How a four-helix minibinder meets the helical face of a methanogen output domain protein

What does a binder see when it settles onto this target? It sees a broad face built mostly of helices, joined by short loops. Large aromatic and greasy side chains make up much of that face, but lysines, arginines, acids and small polar residues sit among them. A good partner therefore has to be oily in some places and polar in others, and the question is always which place is which.

The target is the methanogen output domain 1-containing protein from Candidatus Borrarchaeum sp., and the sequence shown may be one domain of it. Every verdict on binding below comes from a model's estimate of the interface, and the structures are modelled too; nothing here is measured.

Target sequence: MAKKMAIPWKFKYEFTMGGWTSNLKAYLYAIREKYGAEAALEIYERVNEMDDRIKNMTNTLKEVFKLEGNNGETFAQWWEVFWEITEMEYIIPERSKTFTRFEVLKCPWTTEPKDISVWCFLSLVGKIAKTINPQATLERPKAMCAGDPHCEYIFKLEE

Starting binder, a 94-residue minibinder: GAIEFLDYMIEGFKEAGKFFEEHLAPNFSEEEQAFVYEVIDFEIDFTKALKEAVQNDDLDKIVELLNKYPNFMQKKMEKSFQFPEFKEEVEELQ

Structure prediction before any mutation:
């Protein structure tokens, strides 16, 4: 019988649940294959509008990890926690209370086809940003799904 | 297509369960093992239900199912925060 070894929470989480966002993407891909990109995006928008799940997840992680404030630094810290839970590769070249720019170098969901690439921006990252601060704006100047070498997101908050 | 992809996902979840039972389970507490099996069983059952809804072109059922999946997983994510190893990581982030 193999000797029992200590296993960190990150591995236990990744094995058990670490792919759940990738599974959502896989389900979207399956629906896109049958119904087309426009219908798949409409279905996912209906799903996201039916409850506050993204808002609740955002606030839960903020509370559990004791992230303070509602600004660009809060947004950067929130994503650092989230990325430690997933296997995303990222950098945060600029971070401040009013301006946070980050680059995603490896997508956990594999590159999406261009015709459904907007889902991640509008239905996930955008809702996270608005939950942290309703007055914030989020831009996505670059997307791997659109052919760029990495994704880029910019969180802006006017003083 | 879509049906074959969903079948592939179902088989992947079953293989993950076999791998866990054969190689990882002794390193998880009994409560953690139950948690792993609960999640895997849900993923299999959910994917089968989605496959059926897609086969029947039941768009309202597809929306209903896709709404339930992230809700289940969010609740399980929150429960995983109760693992002792997670509390150790939170303390290290201070």
């Amino acid at each position: 019988m193999a000797k029992k070894m200590a296993i960190p929470w990150k591995f236990k989480y990744e094995f058990t649940m670490g792919g759940w966002t990738s599974n959502l993407k896989a389900y979207l891909y399956a629906i896109r294959e049958k119904y087309g990109a426009e219908a798949a995006l409409e279905i996912y928008e209906r799903v996201n509008e039916m409850d506050d799940r993204i808002k609740n997840m955002t606030n839960t992680l903020k509370e559990v990890f004791k992230l303070e404030g509602n600004n660009g630094e809060t947004f950067a810290q929130w994503w650092e926690v989230f990325w430690e839970i997933t296997e995303m590769e990222y950098i945060i070249p600029e971070r401040s209370k009013t301006f946070t720019r980050f680059e995603v170098l490896k997508c956990p969901w594999t590159t999406e086809p261009k015709d459904i690439s907007v889902w991640c921006f509008l239905s996930l990252v955008g809702k996270i940003a608005k939950t942290i601060n309703p007055q914030a704006t989020l831009e996505r100047p670059k997307a791997m799904c659109a052919g760029d070498p990495h994704c880029e997101y910019i969180f802006k908050l006017e003083e | 297509g879509a049906i074959e992809f969903l079948d592939y996902m179902i088989e992947g979840f079953k293989e993950a369960g076999k791998f866990f039972e054969e190689h990882l389970a002794p390193n998880f507490s009994e409560e953690e093992q139950a948690f792993v099996y609960e999640v895997i069983d849900f993923e299999i059952d959910f994917t089968k239900a989605l496959k059926e809804a897609v086969q029947n072109d039941d768009l309202d059922k597809i929306v209903e199912l896709l709404n339930k999946y992230p809700n289940f997983m969010q609740k399980k994510m929150e429960k995983s925060f109760q693992f002792p190893e997670f509390k150790e990581e939170v303390e290290e982030l201070q």

How does the starting binder sit? Its first helix runs along the target's N23, A26, Y27 and A30, with F5, L6, M9 and F13 facing them. Its second helix places F35 and V36 against the target's F15, T16 and M17, while E32 pairs with the target's K12. Its third helix is the long central contact: I62 and V63 near the target's I31, Y35 and I43, Y69 and M73 near W20, and F81 near L61 and V64. Its fourth helix lays E85 and F86 on the target's W9. This design is the first running best, and each variant below is compared with whichever design holds that place at the time.

What happens if a charge is reversed in the middle of the second helix? The mutation is E43K. In the running best, the binder's E43 hydrogen-bonds to the target's N23.

Prediction: binding is about as strong as before, so the running best stays. K43 loses that hydrogen bond and only grazes the target's T16, G18, N23 and Y27. Since N23 carries no charge, it probably has little reason to prefer an acid over a base here.

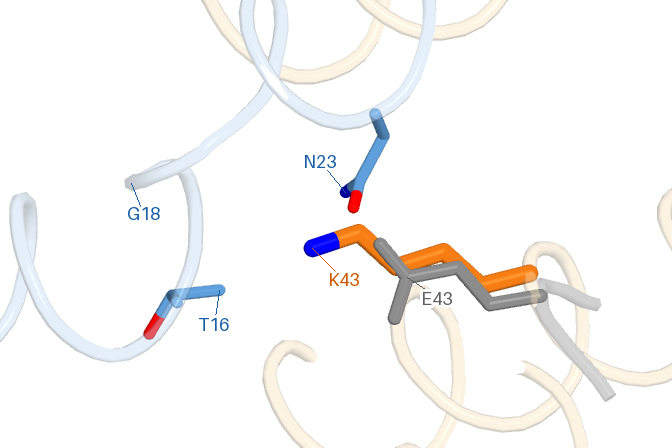
Close-up of E43K, with the old side chain in gray, the new one in orange and the target's T16, G18 and N23 in blue. Each close-up shows one of several predicted models, with close polar atoms joined by dashes; the text follows the consensus of the predictions, so the two can differ.

Now consider two neighbors on the fourth helix, changed together: E85K+F86M. The binder's E85 lies on the target's W9 and forms a salt bridge with the target's K12, while F86 packs against W9 and F65. Can both be swapped?

Prediction: affinity is essentially unchanged, and the running best stands. K85 cannot pair with K12, as both are positively charged, yet it still rests on W9. M86 also keeps W9 but lets go of F65. The shared hold on W9 may be what keeps this variant level, though the pair cannot say what each mutation does alone.

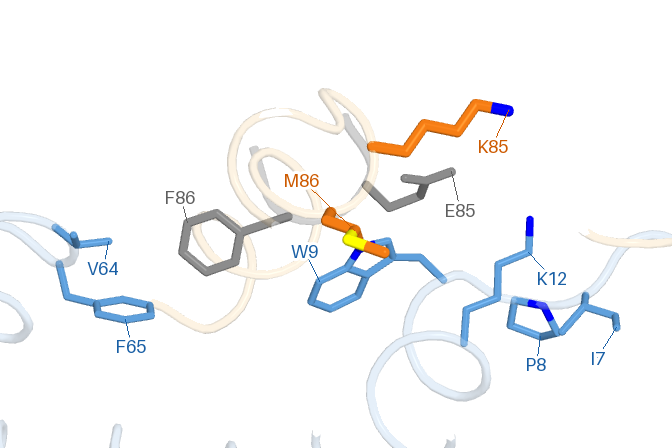
Close-up of E85K and F86M beside the target's W9, K12 and F65.

Would a greasy side chain help at a spot where the binder hardly meets the target? The mutation is N71I, on the third helix, where N71 makes only slight contact with the target's R53.

Prediction: the variant binds no better and no worse, and it is not carried forward. I71 does pack more firmly against R53. A likely reason for the lack of gain is that an oily side chain has little to offer a charged arginine.

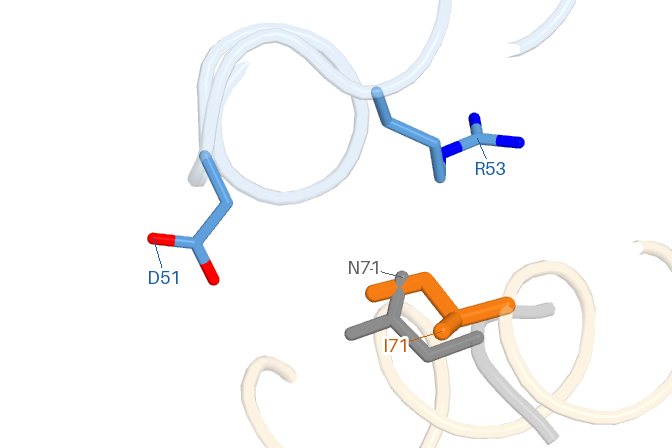
Close-up of N71I near the target's D51 and R53.

Return to the fourth helix. F86 packs on the target's W9 and F65; what if it gains a hydroxyl group through F86Y?

Prediction: no real change in binding, so F86 remains. Y86 still packs on W9 and exchanges F65 for the target's Y13. Tyrosine is aromatic like phenylalanine, which probably explains why one stands in for the other.

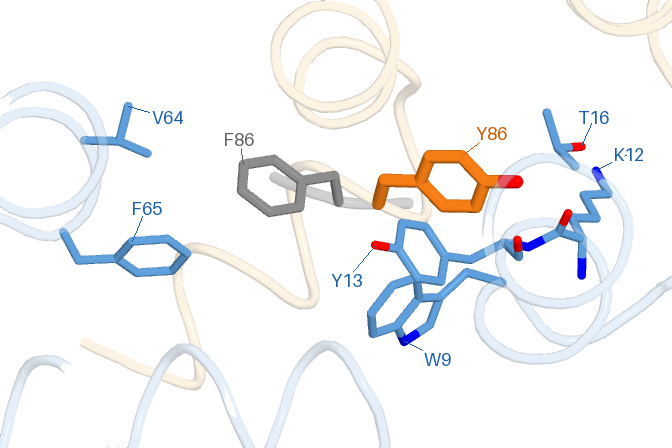
Close-up of F86Y beside the target's W9, Y13 and F65.

How much does ring shape matter on the first helix? The mutation is F13L, and the binder's F13 packs on the target's N23.

Prediction: binding is weaker, and the running best keeps F13. L13 only brushes N23. The smaller, non-aromatic side chain probably fills the space less well. The binder's N27 also releases the target's K4, but it does so in the N71I variant too, where binding holds steady, so that loss is unlikely to be the cause.

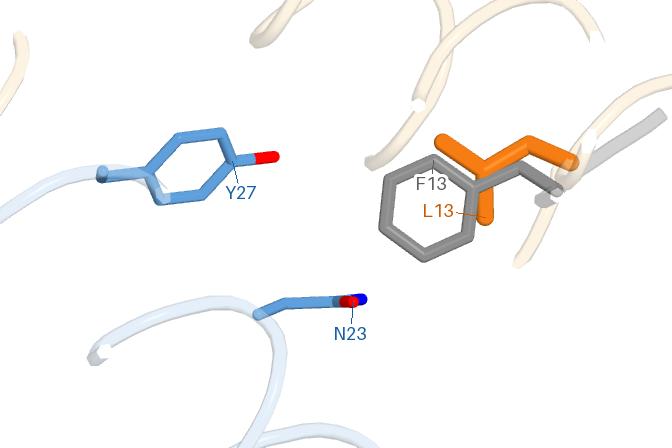
Close-up of F13L near the target's N23 and Y27.

Can one end of the binder be enlarged while another is trimmed? The variant is A2W+F86V. The binder's A2 is a small residue against the target's A30, and F86 packs on the target's W9 and F65.

Prediction: affinity stays about where it was, and neither mutation is kept. W2 reaches the target's K34 as well as A30, while V86 holds W9 but loses F65. Gains at one site may be offsetting losses at the other, but the variant does not separate them.

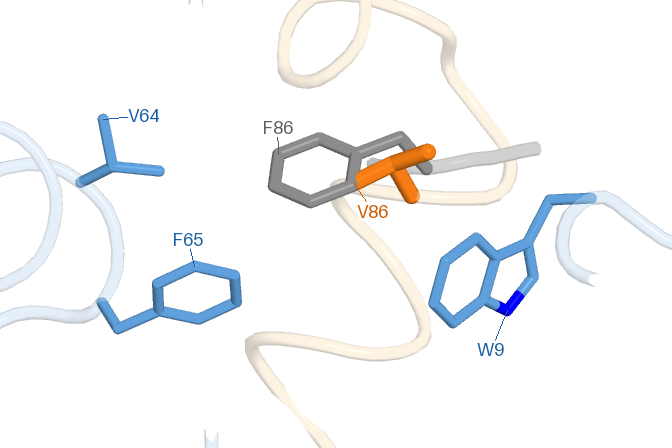
Close-up of F86V beside the target's W9, V64 and F65.

What if a greasy side chain on the third helix is cut back almost to nothing? The mutation is I62A. The binder's I62 packs on the target's I31 and Y35.

Prediction: the variant binds worse, and I62 stays. A62 scarcely reaches I31 and no longer packs on Y35. Alanine is simply too small to cover that oily patch, which is the likely reason. Some contacts are also lost farther away, including the binder's L24 on the target's F15.

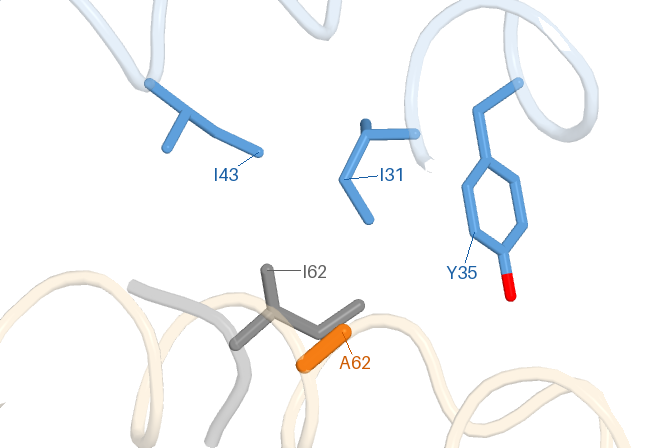
Close-up of I62A near the target's I31, Y35 and I43.

The paired variant left a question open: what does F86M do alone? Once more, the starting point is the binder's F86 against the target's W9 and F65.

Prediction: binding is neither stronger nor weaker to any clear degree, so the running best is unchanged. M86 keeps W9 and gives up F65, just as it does beside K85. Methionine is also large and greasy, so it probably covers the tryptophan well enough.

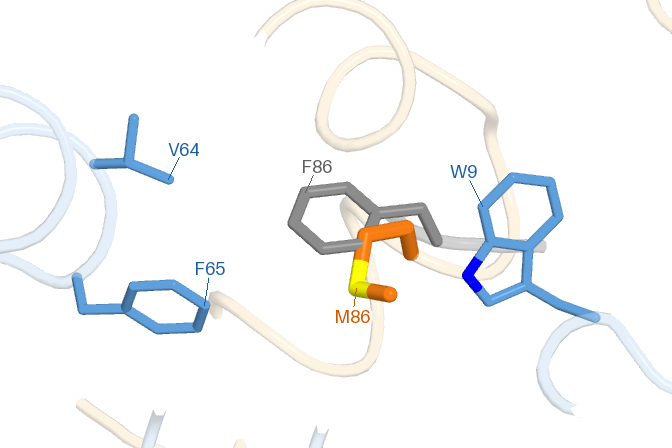
Close-up of F86M beside the target's W9, V64 and F65.

Does a bigger aromatic help in the loop after the first helix? The mutation is F28W, and the binder's F28 packs on the target's I7 and K12.

Prediction: affinity is much the same, and F28 is retained. W28 keeps K12, leaves I7, and adds the target's F11 and F15. Meanwhile, the neighboring N27 loses its packing on K4 and its hydrogen bond to the backbone of M5. The new aromatic contacts are perhaps paid for by those losses.

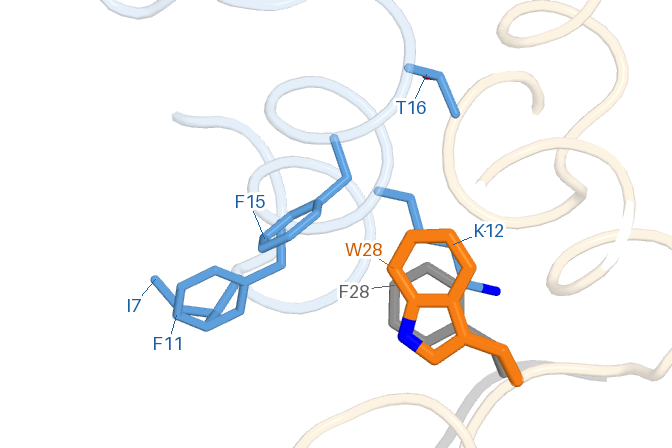
Close-up of F28W near the target's I7, F11, K12 and F15.

What becomes of a charged residue on the third helix when it turns greasy? The mutation is E78I. The binder's E78 packs on the target's T60 and hydrogen-bonds to it.

Prediction: binding is stronger, and this variant becomes the running best, carrying I78 forward. I78 packs on T60 without the hydrogen bond, and the binder's F81 adds contact with the target's I85. The salt bridge from E85 to the target's K12 disappears, yet the design still improves. A plausible reason is that an uncharged, oily side chain is easier to bury here than a glutamate.

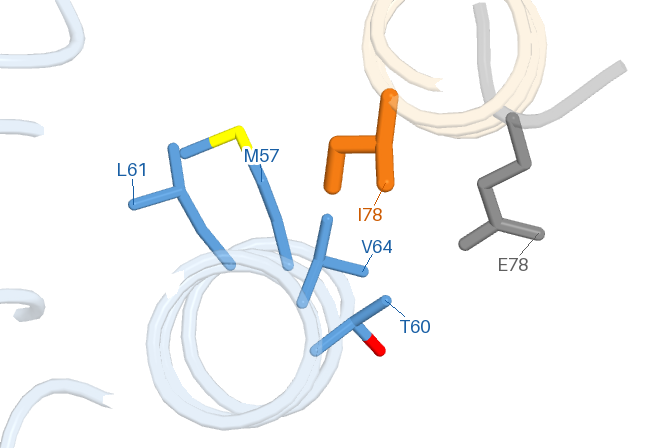
Close-up of E78I near the target's M57, T60, L61 and V64.

With I78 in place, what about the proline on the same helix? The mutation is P70Q, and the binder's P70 packs on the target's R53.

Prediction: affinity is higher again, so Q70 joins I78 in the running best. Q70 keeps R53, packs on the target's W20 and L24, and hydrogen-bonds to W20. Proline's side chain cannot hydrogen-bond at all, so the longer, polar glutamine likely gains by doing what proline cannot. The binder's Y69 loses its hydrogen bond to the target's N23 in the exchange.

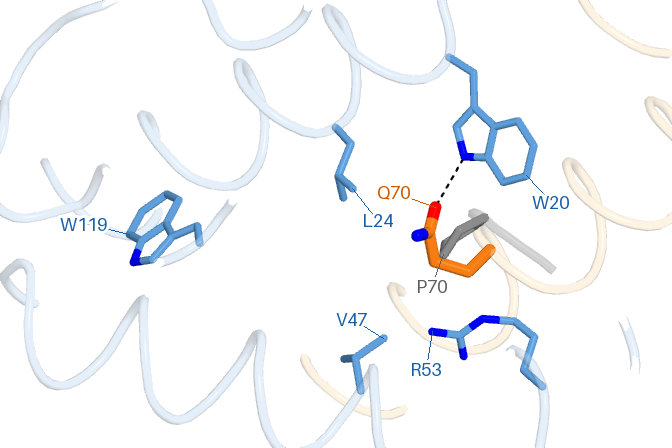
Close-up of P70Q near the target's W20, L24, V47 and R53.

Near the end of the fourth helix, how much does a leucine contribute? The mutation is L93A, and the binder's L93 packs on the target's V81 and E84.

Prediction: the variant is on a par with the running best, which stays as it is. A93 barely meets E84 and loses V81. The contacts alone do not explain why this loss costs so little when a similar trim at I62 costs more.

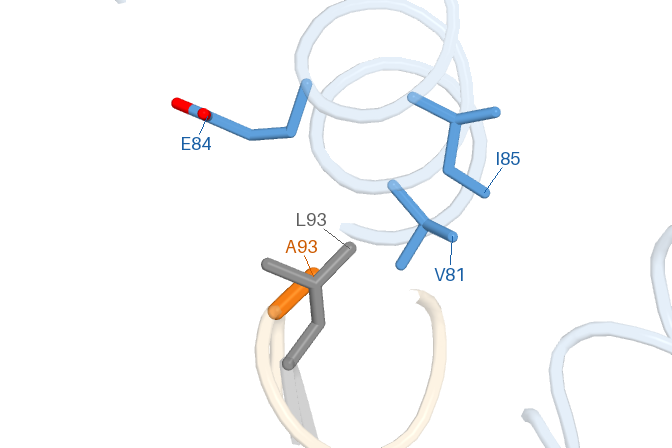
Close-up of L93A near the target's V81, E84 and I85.

Next come two distant sites at once: A16E+V54L. On the first helix, the binder's A16 just grazes the target's F15. On the second, V54 packs on the target's K34, and its backbone hydrogen-bonds to K34 and Y35. Is the combination an advantage?

Prediction: it binds better, and both mutations are carried forward alongside I78 and Q70. E16 now packs on F15. L54 packs on the target's A30 and I31 and keeps the backbone hydrogen bond to K34. The binder's A2 and I3 also move into closer contact, while D57 and D60 lose their salt bridges to the target's K34 and R46. Leucine's extra reach into a greasy patch is a reasonable part of the story, but nothing here isolates it from A16E.

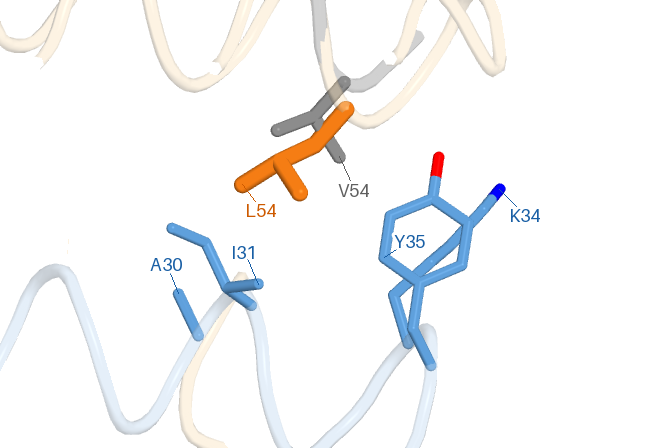
Close-up of V54L near the target's A30, I31, K34 and Y35.

What if two aromatic residues are made smaller and more polar together? The variant is Y69H+F86T. In the running best, the binder's Y69 packs on the target's W20, L24 and Y27, and F86 packs on W9 and I85.

Prediction: binding is weaker, and the running best keeps both aromatics. H69 holds only Y27, and T86 hardly meets W9. The salt bridges from D57 and D60 return, yet they do not rescue the design. Lost greasy contact is the likely reason, though the share owed to each mutation is unknown.

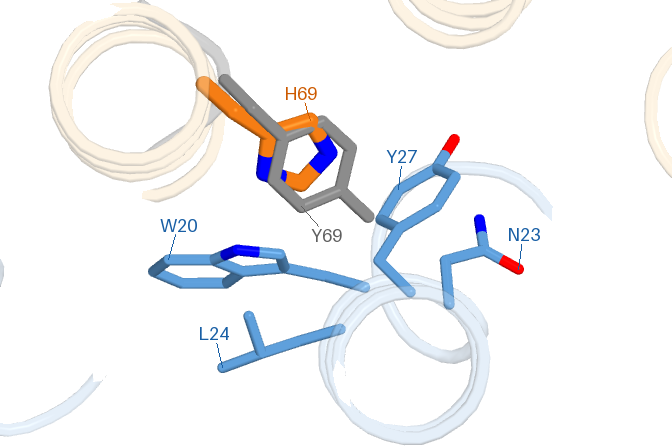
Close-up of Y69H near the target's W20, N23, L24 and Y27.

And what of a residue that makes no lasting contact with the target? The mutation is E92S, on the fourth helix.

Prediction: binding is practically unaltered, and E92 remains. S92 makes no steady contact either, so there is probably little at this site to win or lose.

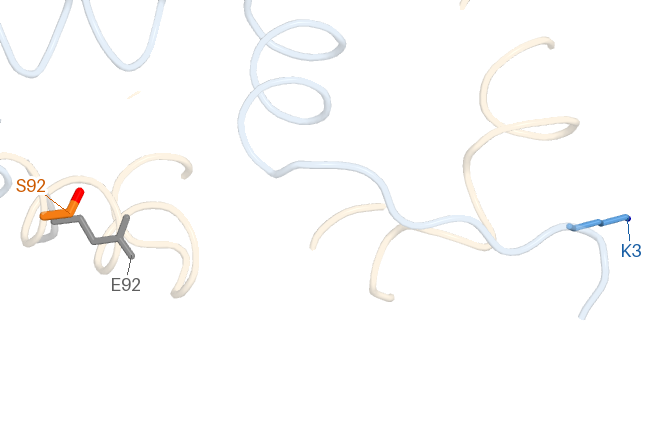
Close-up of E92S, with the target's K3 shown.

Which design, then, comes out on top? It is the running best that carries A16E+V54L+P70Q+E78I, and its predicted binding is far stronger than that of the starting binder.

Final binder: GAIEFLDYMIEGFKEEGKFFEEHLAPNFSEEEQAFVYEVIDFEIDFTKALKEALQNDDLDKIVELLNKYQNFMQKKMIKSFQFPEFKEEVEELQ

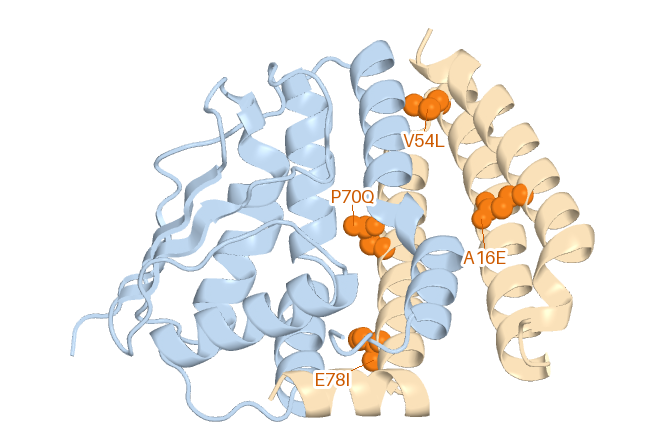
The whole final complex, with the target in pale blue, the binder in pale orange, and the side chains that differ from the start as orange spheres.

What does this target want from a binder? The predictions favor a greasy third helix with polar groups at chosen points. At position 62, keep a side chain as large as isoleucine to cover the target's I31 and Y35; alanine is too small. At position 78, beside the target's T60, isoleucine is favored over glutamate. At position 70, glutamine is favored over proline, since it can both pack on and hydrogen-bond to the target's W20.

On the first helix, the predictions favor phenylalanine over leucine at position 13, against the target's N23. Leucine at 54 and glutamate at 16 are favored as a pair, and their separate worth is unknown.

Position 86 is more forgiving. Phenylalanine, methionine and tyrosine serve about equally well against the target's W9, and valine does too in its one paired test. Threonine appears only in a weaker variant that also alters Y69, so avoiding small polar residues at 69 and 86 is sensible but not proven for either site.

Where is there freedom? Positions 28, 43, 71, 92 and 93 each accept the one mutation tried there with little predicted effect. Charge pairs also deserve caution as a goal: the salt bridge between the binder's E85 and the target's K12 can vanish while predicted binding holds or even improves. The modelled lesson is to cover the oily patches fully, place polar groups where they find a partner, and not expect every new contact to pay.